The surface considered here belongs to a tetratricopeptide TPR_1 repeat-containing protein from Bacillota. It is almost entirely helical, and it combines a short hydrophobic run of leucine and isoleucine with glutamates, lysines, an arginine and a few uncharged polar residues. The binder is a 124-residue nanobody. All structures and binding outcomes described here come from computation rather than measurement.

Target sequence: MFSFLTKKKGKKDNESEIKEPVINEEQKNELYKQIKELEENLLISSAEDRIKSLNTLGDIFFQLQETDQAIQYYEKSIEENRTLGKAYTNLVKLYNIKRKEAAWAKDDEKLQHYLNKMDMLLKMTKDEIRGL

Starting nanobody: QWQLVESGGGLVQAGGSLRLSCTASGRPLSSYPTGWYRQTAGNEREWVAYILSGGTTKYADSVKGRFTISRDNAKNTVYLQMNSLKPEDTAVYYCAALDPLRGPISSGDAVGSWGQGTPVTVSS

Backbone model:
Amino acid sequence: MFSFLTKKKGKKDNESEIKEPVINEEQKNELYKQIKELEENLLISSAEDRIKSLNTLGDIFFQLQETDQAIQYYEKSIEENRTLGKAYTNLVKLYNIKRKEAAWAKDDEKLQHYLNKMDMLLKMTKDEIRGL
Amino acid sequence: QWQLVESGGGLVQAGGSLRLSCTASGRPLSSYPTGWYRQTAGNEREWVAYILSGGTTKYADSVKGRFTISRDNAKNTVYLQMNSLKPEDTAVYYCAALDPLRGPISSGDAVGSWGQGTPVTVSS
Repeated sequence: MFSFLTKKKGKKDNESEIKEPVINEEQKNELYKQIKELEENLLISSAEDRIKSLNTLGDIFFQLQETDQAIQYYEKSIEENRTLGKAYTNLVKLYNIKRKEAAWAKDDEKLQHYLNKMDMLLKMTKDEIRGL
Repeated sequence: QWQLVESGGGLVQAGGSLRLSCTASGRPLSSYPTGWYRQTAGNEREWVAYILSGGTTKYADSVKGRFTISRDNAKNTVYLQMNSLKPEDTAVYYCAALDPLRGPISSGDAVGSWGQGTPVTVSS
């Protein structure tokens, strides 16, 4: 096990994924202030600036481990601009997190839901390539 | 579930003034961006003004300096004070609760909830 992976409360997970560092309360408060400003700016942003703000909001919620909110912002970003990029990569990671959670909870409906979302994301990638 | 009810519309001579009100039930308007839109016959609704939850305001170029948006939290009401009215201001005016995730304000995509509308007629 890598030393930084073993810092977290004596975890013994030999196959553990690298997790985001735990952020302190002051850091959380700063991130929530940024969220409020970005969300209000979404109303008035140009199409290009709106994509940047949606991606940044996705990143912040991902860092906060608020996966449902992160998914919402990345999905909206991709809906508004179908360019392949980091939003696609992060969305794949988030759908996998949700799929694993659904499998753990034995929630077959939610498992199928996120399998379908992955399939739709793959179809969008095909359409982007073909649209050239 | 909440409802938005507009009032204060009517007939006014050019150069006159009207004050529109939008009262909400169920949820505090102070927690949501709120906007005014207007619609002339055969056209899409156009954005007029908004007030953010923090109180920041913005106006469409066509109404700047003539219209003022404000909020009274105690009455759960947003106002649109319309001064120096022109015949071009004739429209049905709609109050809207805004959701930044849905889209930008200019297209109306940002609207999460609409009021019923209040007609305004400006005679020359």

Residues are numbered sequentially along each chain, not by an antibody scheme. Each variant is built on and compared with the current lead, the best design so far. The first lead is the starting nanobody, which cannot be placed reliably on the target.

## Variant 1: Y50R and I105W

The binder's Tyr50 in CDR2 becomes arginine and Ile105 in CDR3 becomes tryptophan; neither original residue has assignable contacts. The variant is predicted to be affinity-lowering. Its placement is also uncertain, so contacts cannot explain the loss, and the starting design remains the lead.

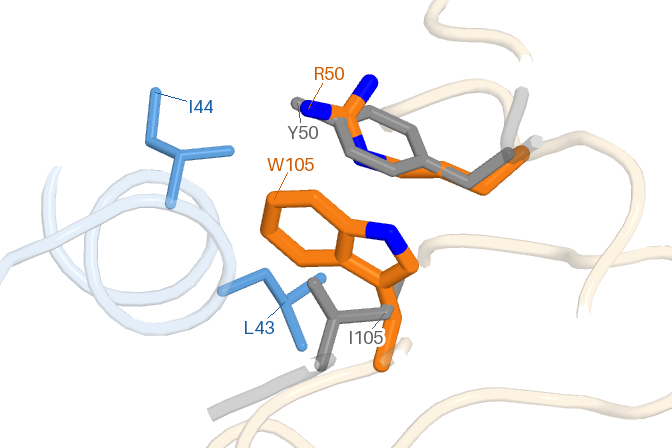
Y50R and I105W near target Leu43 and Ile44, with old side chains in gray, new ones in orange and target residues in blue. Dashes in these pictures mark polar contacts in a single prediction; the text counts only contacts that most of the models share.

## Variant 2: P104D and A110I

Aspartate replaces Pro104 and isoleucine replaces Ala110, two CDR3 residues without established partners. The pair likely disfavors complex formation and is not kept. No dependable binding mode emerges, and the effects of the two mutations cannot be separated.

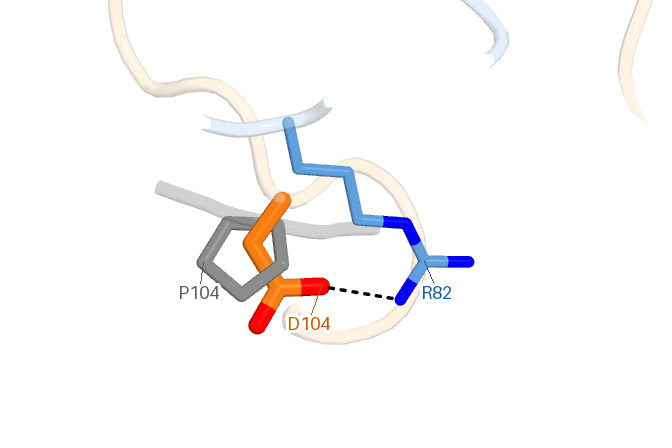
P104D near target Arg82, with the earlier binder superimposed on the variant's pose.

## Variant 3: L52F and I105V

Leu52 in CDR2 becomes aromatic, while Ile105 is shortened to valine. Neither has defined contacts beforehand. Predicted affinity for the target is higher than that of the current lead, and both mutations are carried forward.

The nanobody now adopts a defined pose. Its Phe52 rests against target Glu39, Glu40 and Leu43, while its Val105 lies against Leu43 and forms a main-chain-to-main-chain hydrogen bond with it. Covering this leucine from two loops plausibly anchors the complex, although neither mutation can be credited alone.

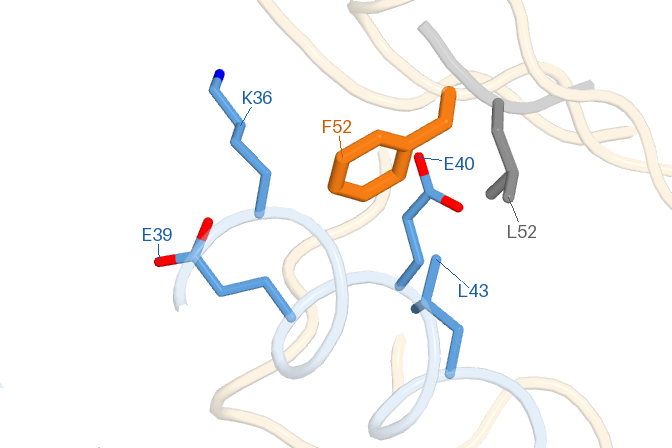
L52F beside target Lys36, Glu39, Glu40 and Leu43.

## Variant 4: P104L

The binder's Pro104, which lies against target Arg50, becomes leucine. The prediction is a far worse binder, and the lead is unchanged. The defined pose disappears. Since leucine is also nonpolar, the likely loss is proline's compact shape or its restraint on the CDR3 backbone.

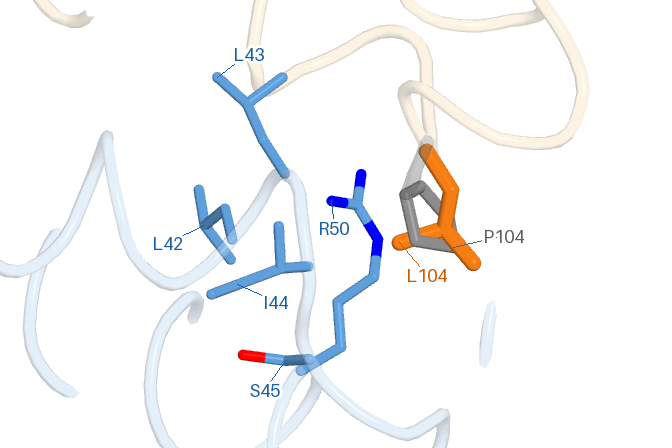
P104L with target Leu42, Leu43, Ile44, Ser45 and Arg50.

## Variant 5: P33L

Pro33 in CDR1 only grazes target Leu43. Were the binder to take on P33L, the expected result would be a large loss of binding, so proline stays. No new contacts can be assigned. Leucine may crowd the interface or change the shape of CDR1.

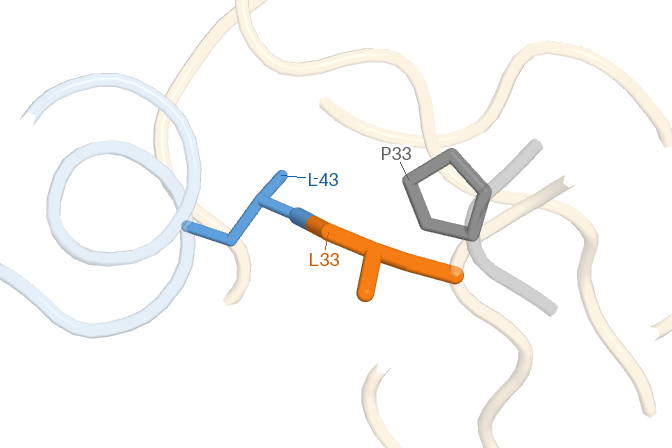
P33L next to target Leu43.

## Variant 6: L101D and R102W

In CDR3, Leu101 becomes aspartate and Arg102 becomes tryptophan. The leucine sits against target Gln72, Tyr73 and Lys76, and its backbone hydrogen-bonds to target Arg50; Arg102 only brushes target Arg50 and Lys76. Computed against the current lead, the outcome is strongly negative for binding, and the pair is discarded.

The complex is no longer well defined. Placing a carboxylate where leucine is packed probably carries a desolvation cost, though the bulky tryptophan may also contribute.

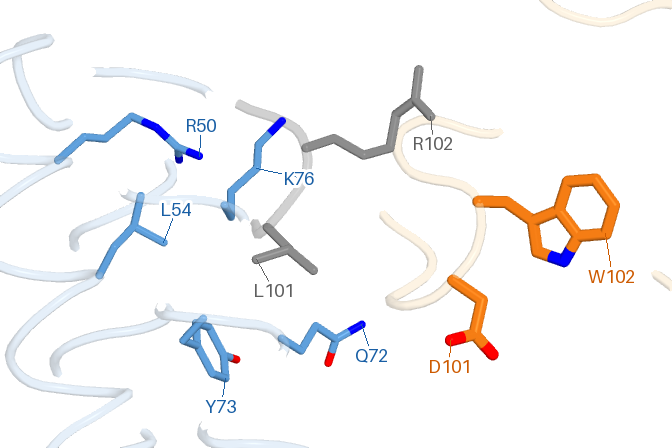
L101D and R102W superimposed on the lead's pose, with target Arg50, Leu54, Gln72, Tyr73 and Lys76.

## Variant 7: P104D and A110L

Aspartate replaces the binder's Pro104, which contacts target Arg50, and leucine replaces its Ala110, which lightly touches target Leu43. The modelling classes this variant as strongly affinity-lowering, and it is set aside. Without a reliable pose, there is no evidence of a salt bridge to the arginine. The result fits a preference for proline, as P104L suggests, but added bulk at position 110 could matter too.

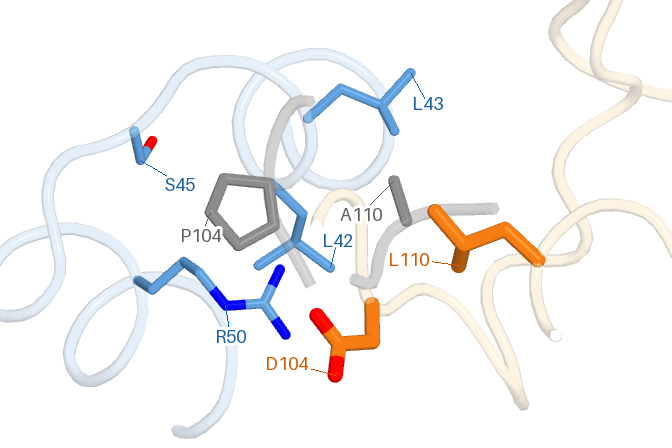
P104D and A110L superimposed on the lead's pose, with target Leu42, Leu43, Ser45 and Arg50.

## Variant 8: F52Y

This mutation adds a hydroxyl to the binder's Phe52, whose ring covers parts of target Glu39, Glu40 and Leu43. F52Y is predicted to disfavor complex formation heavily, and phenylalanine is retained. The variant has no trustworthy placement. Perhaps the tip of the ring has no room for a hydroxyl, or no partner to compensate for burying it.

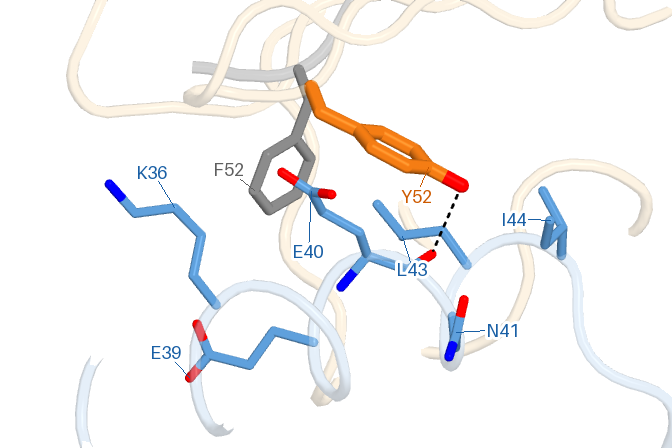
F52Y among target Lys36, Glu39, Glu40, Asn41, Leu43 and Ile44.

## Variant 9: K58V and R102Y

Lys58 in CDR2, in marginal contact with target Ile44, becomes valine. The binder's Arg102, at the fringe of target Arg50 and Lys76, becomes tyrosine. Modelled affinity is far lower than for the current lead, which stands.

The pose becomes uncertain, and the slight original contacts do not explain so large an effect. Removing two positive charges might weaken attraction to the target's glutamates.

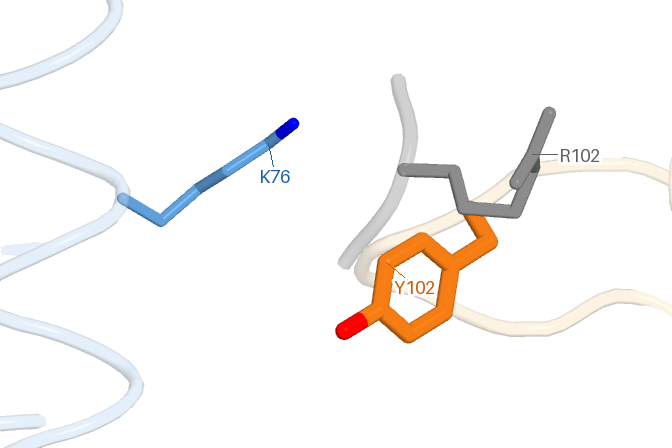
R102Y near target Lys76.

## Variant 10: G103W

Tryptophan replaces Gly103 of CDR3, which skims target Leu42, Leu43 and Arg50. The computed result is a much poorer binder, so glycine remains. The new contacts are unresolved. The indole may not fit so near the target, or the loop may need backbone angles that only glycine adopts easily.

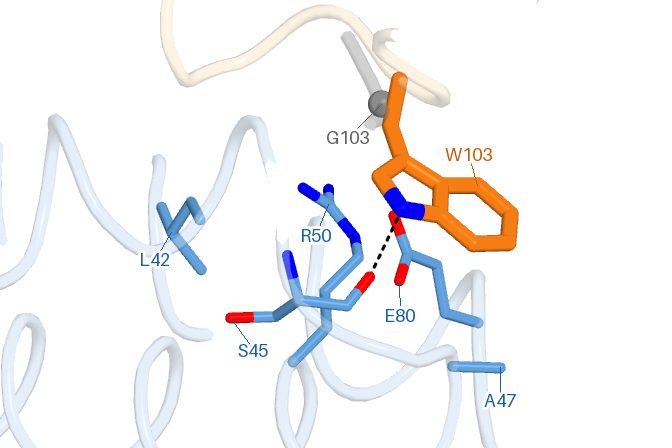
G103W with target Leu42, Ser45, Ala47, Arg50 and Glu80.

## Variant 11: V105N

The binder's Val105 meets target Leu43 through both packing and a backbone hydrogen bond. If it became asparagine, binding would be expected to fall steeply, and the mutation is not adopted. No clear pose survives. Asparagine could in principle make the same backbone bond, which suggests that valine's nonpolar, branched side chain is what matters.

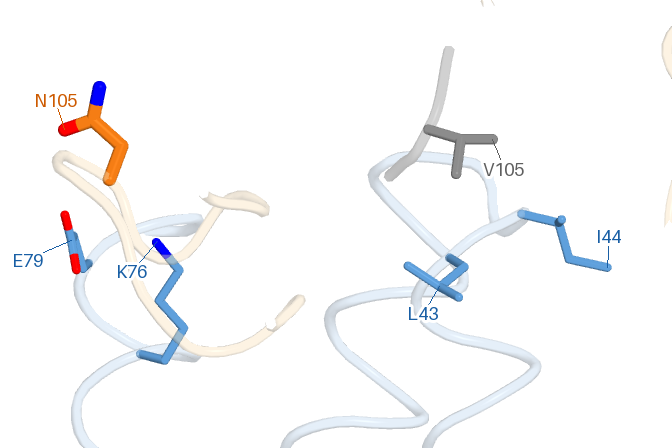
V105N superimposed on the lead's pose, with target Leu43, Ile44, Lys76 and Glu79.

## Variant 12: P100V

Valine replaces Pro100 of CDR3, which nestles against target Glu39, Leu42 and Leu43 and hydrogen-bonds through its backbone to target Arg50. The computed comparison with the current lead is sharply negative for binding, and proline is kept. The variant cannot be positioned with confidence. The proline ring probably both fits this surface and orients the backbone toward the arginine.

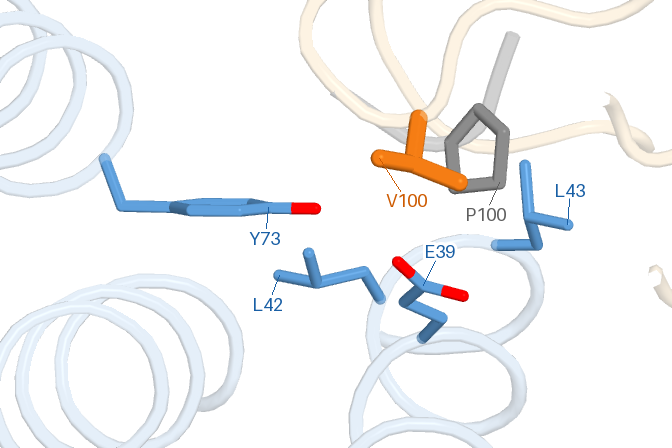
P100V beside target Glu39, Leu42, Leu43 and Tyr73.

## Variant 13: V111A

Val111 in CDR3, which has no persistent contact with the target, is trimmed to alanine. The variant is predicted to be affinity-enhancing and becomes the current lead.

Ala111 makes no steady contact either, but the binder's Pro33 and Leu98 now press against target Leu43. The benefit therefore appears indirect: a smaller side chain may let the loops settle more closely around that leucine.

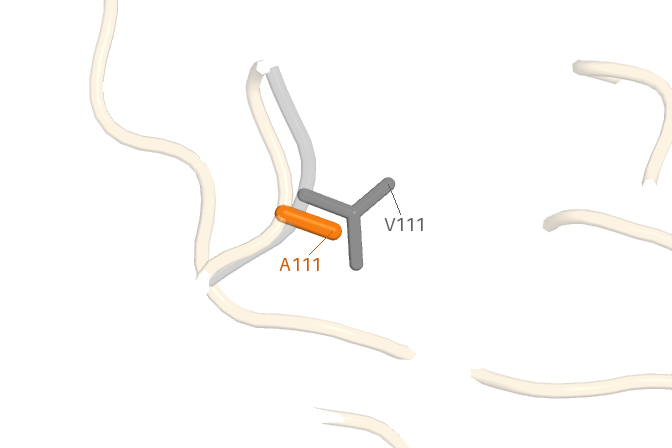
V111A, with no target residue near enough to be drawn.

## Variant 14: T56R and L101Y

Thr56 in CDR2, which leans on target Glu40, becomes arginine. Tyrosine replaces the binder's Leu101, which contacts target Gln72, Tyr73 and Lys76 and bonds through its backbone to target Arg50. Together they are expected to disfavor complex formation greatly, and neither is retained.

The binding mode becomes indeterminate. Although arginine could complement the glutamate, both replacements are larger, and either may overfill its site.

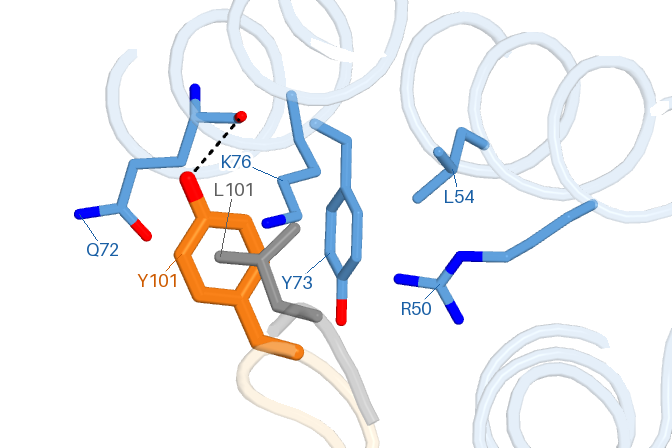
L101Y with target Arg50, Leu54, Gln72, Tyr73 and Lys76.

## Variant 15: F52Y in the Ala111 background

The binder's Phe52, still against target Glu39, Glu40 and Leu43, becomes tyrosine in the design carrying V111A. Predicted affinity is far below that of the current lead, which is unchanged. The pose is again lost. The same result in two backgrounds strengthens the inference that this site does not accommodate the hydroxyl.

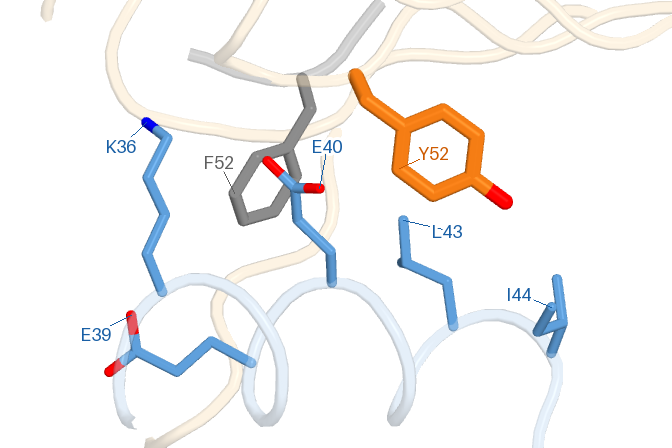
F52Y beside target Lys36, Glu39, Glu40, Leu43 and Ile44.

## Variant 16: T56S

The binder's Thr56, resting against target Glu40, loses its methyl group but keeps its hydroxyl. The prediction is a better binder, and T56S is carried forward. Ser56 forms a hydrogen bond to that glutamate, possibly because the unbranched side chain turns more freely toward the carboxylate.

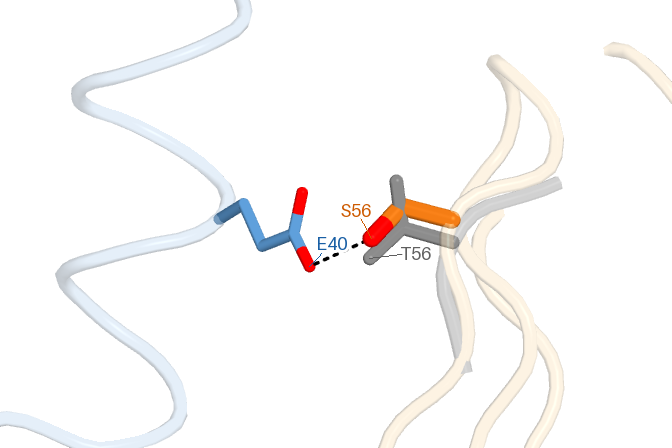
T56S next to target Glu40.

## The resulting design and the target's preferences

The best design overall carries L52F, T56S, I105V and V111A. It is predicted to bind far better than the starting nanobody, although confidence in its modelled interface is only moderate.

Final nanobody: QWQLVESGGGLVQAGGSLRLSCTASGRPLSSYPTGWYRQTAGNEREWVAYIFSGGSTKYADSVKGRFTISRDNAKNTVYLQMNSLKPEDTAVYYCAALDPLRGPVSSGDAAGSWGQGTPVTVSS

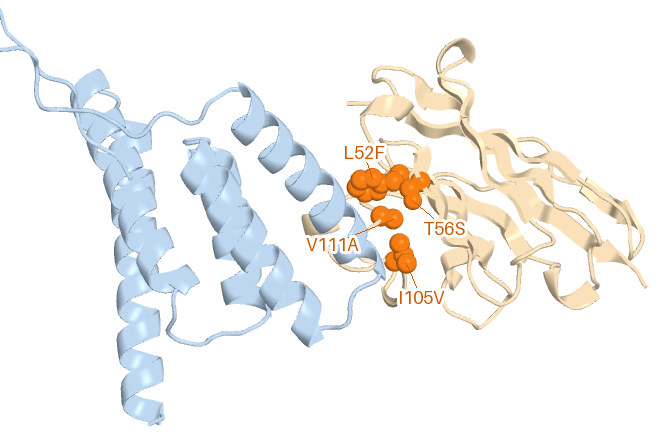
The final complex, with the target in pale blue, the binder in pale orange and side chains that differ from the start as orange spheres.

The predictions favor a binder that surrounds target Leu43 with nonpolar surface, here from Tyr50, Phe52, Leu98, Pro100 and Val105. Beside this core, target Glu40 takes hydrogen bonds from the binder's Tyr50 and Ser56, and a small hydroxyl residue suits position 56. Target Arg50 and Lys76 bond to the CDR3 backbone, the former at Pro100 and Leu101 and the latter at Arg102. Loop shape thus seems important, with prolines favored at binder positions 33, 100 and 104, glycine at 103 and alanine at 111. The binder's Leu101 extends the interface to target Gln72, Tyr73 and Lys76, and appears best left as leucine, though its replacements are tested only in pairs.

The predictions disfavor a ring hydroxyl at binder position 52, a polar amide at 105, bulk at 103 and the loss of those prolines, even where the original residue makes little contact with the target.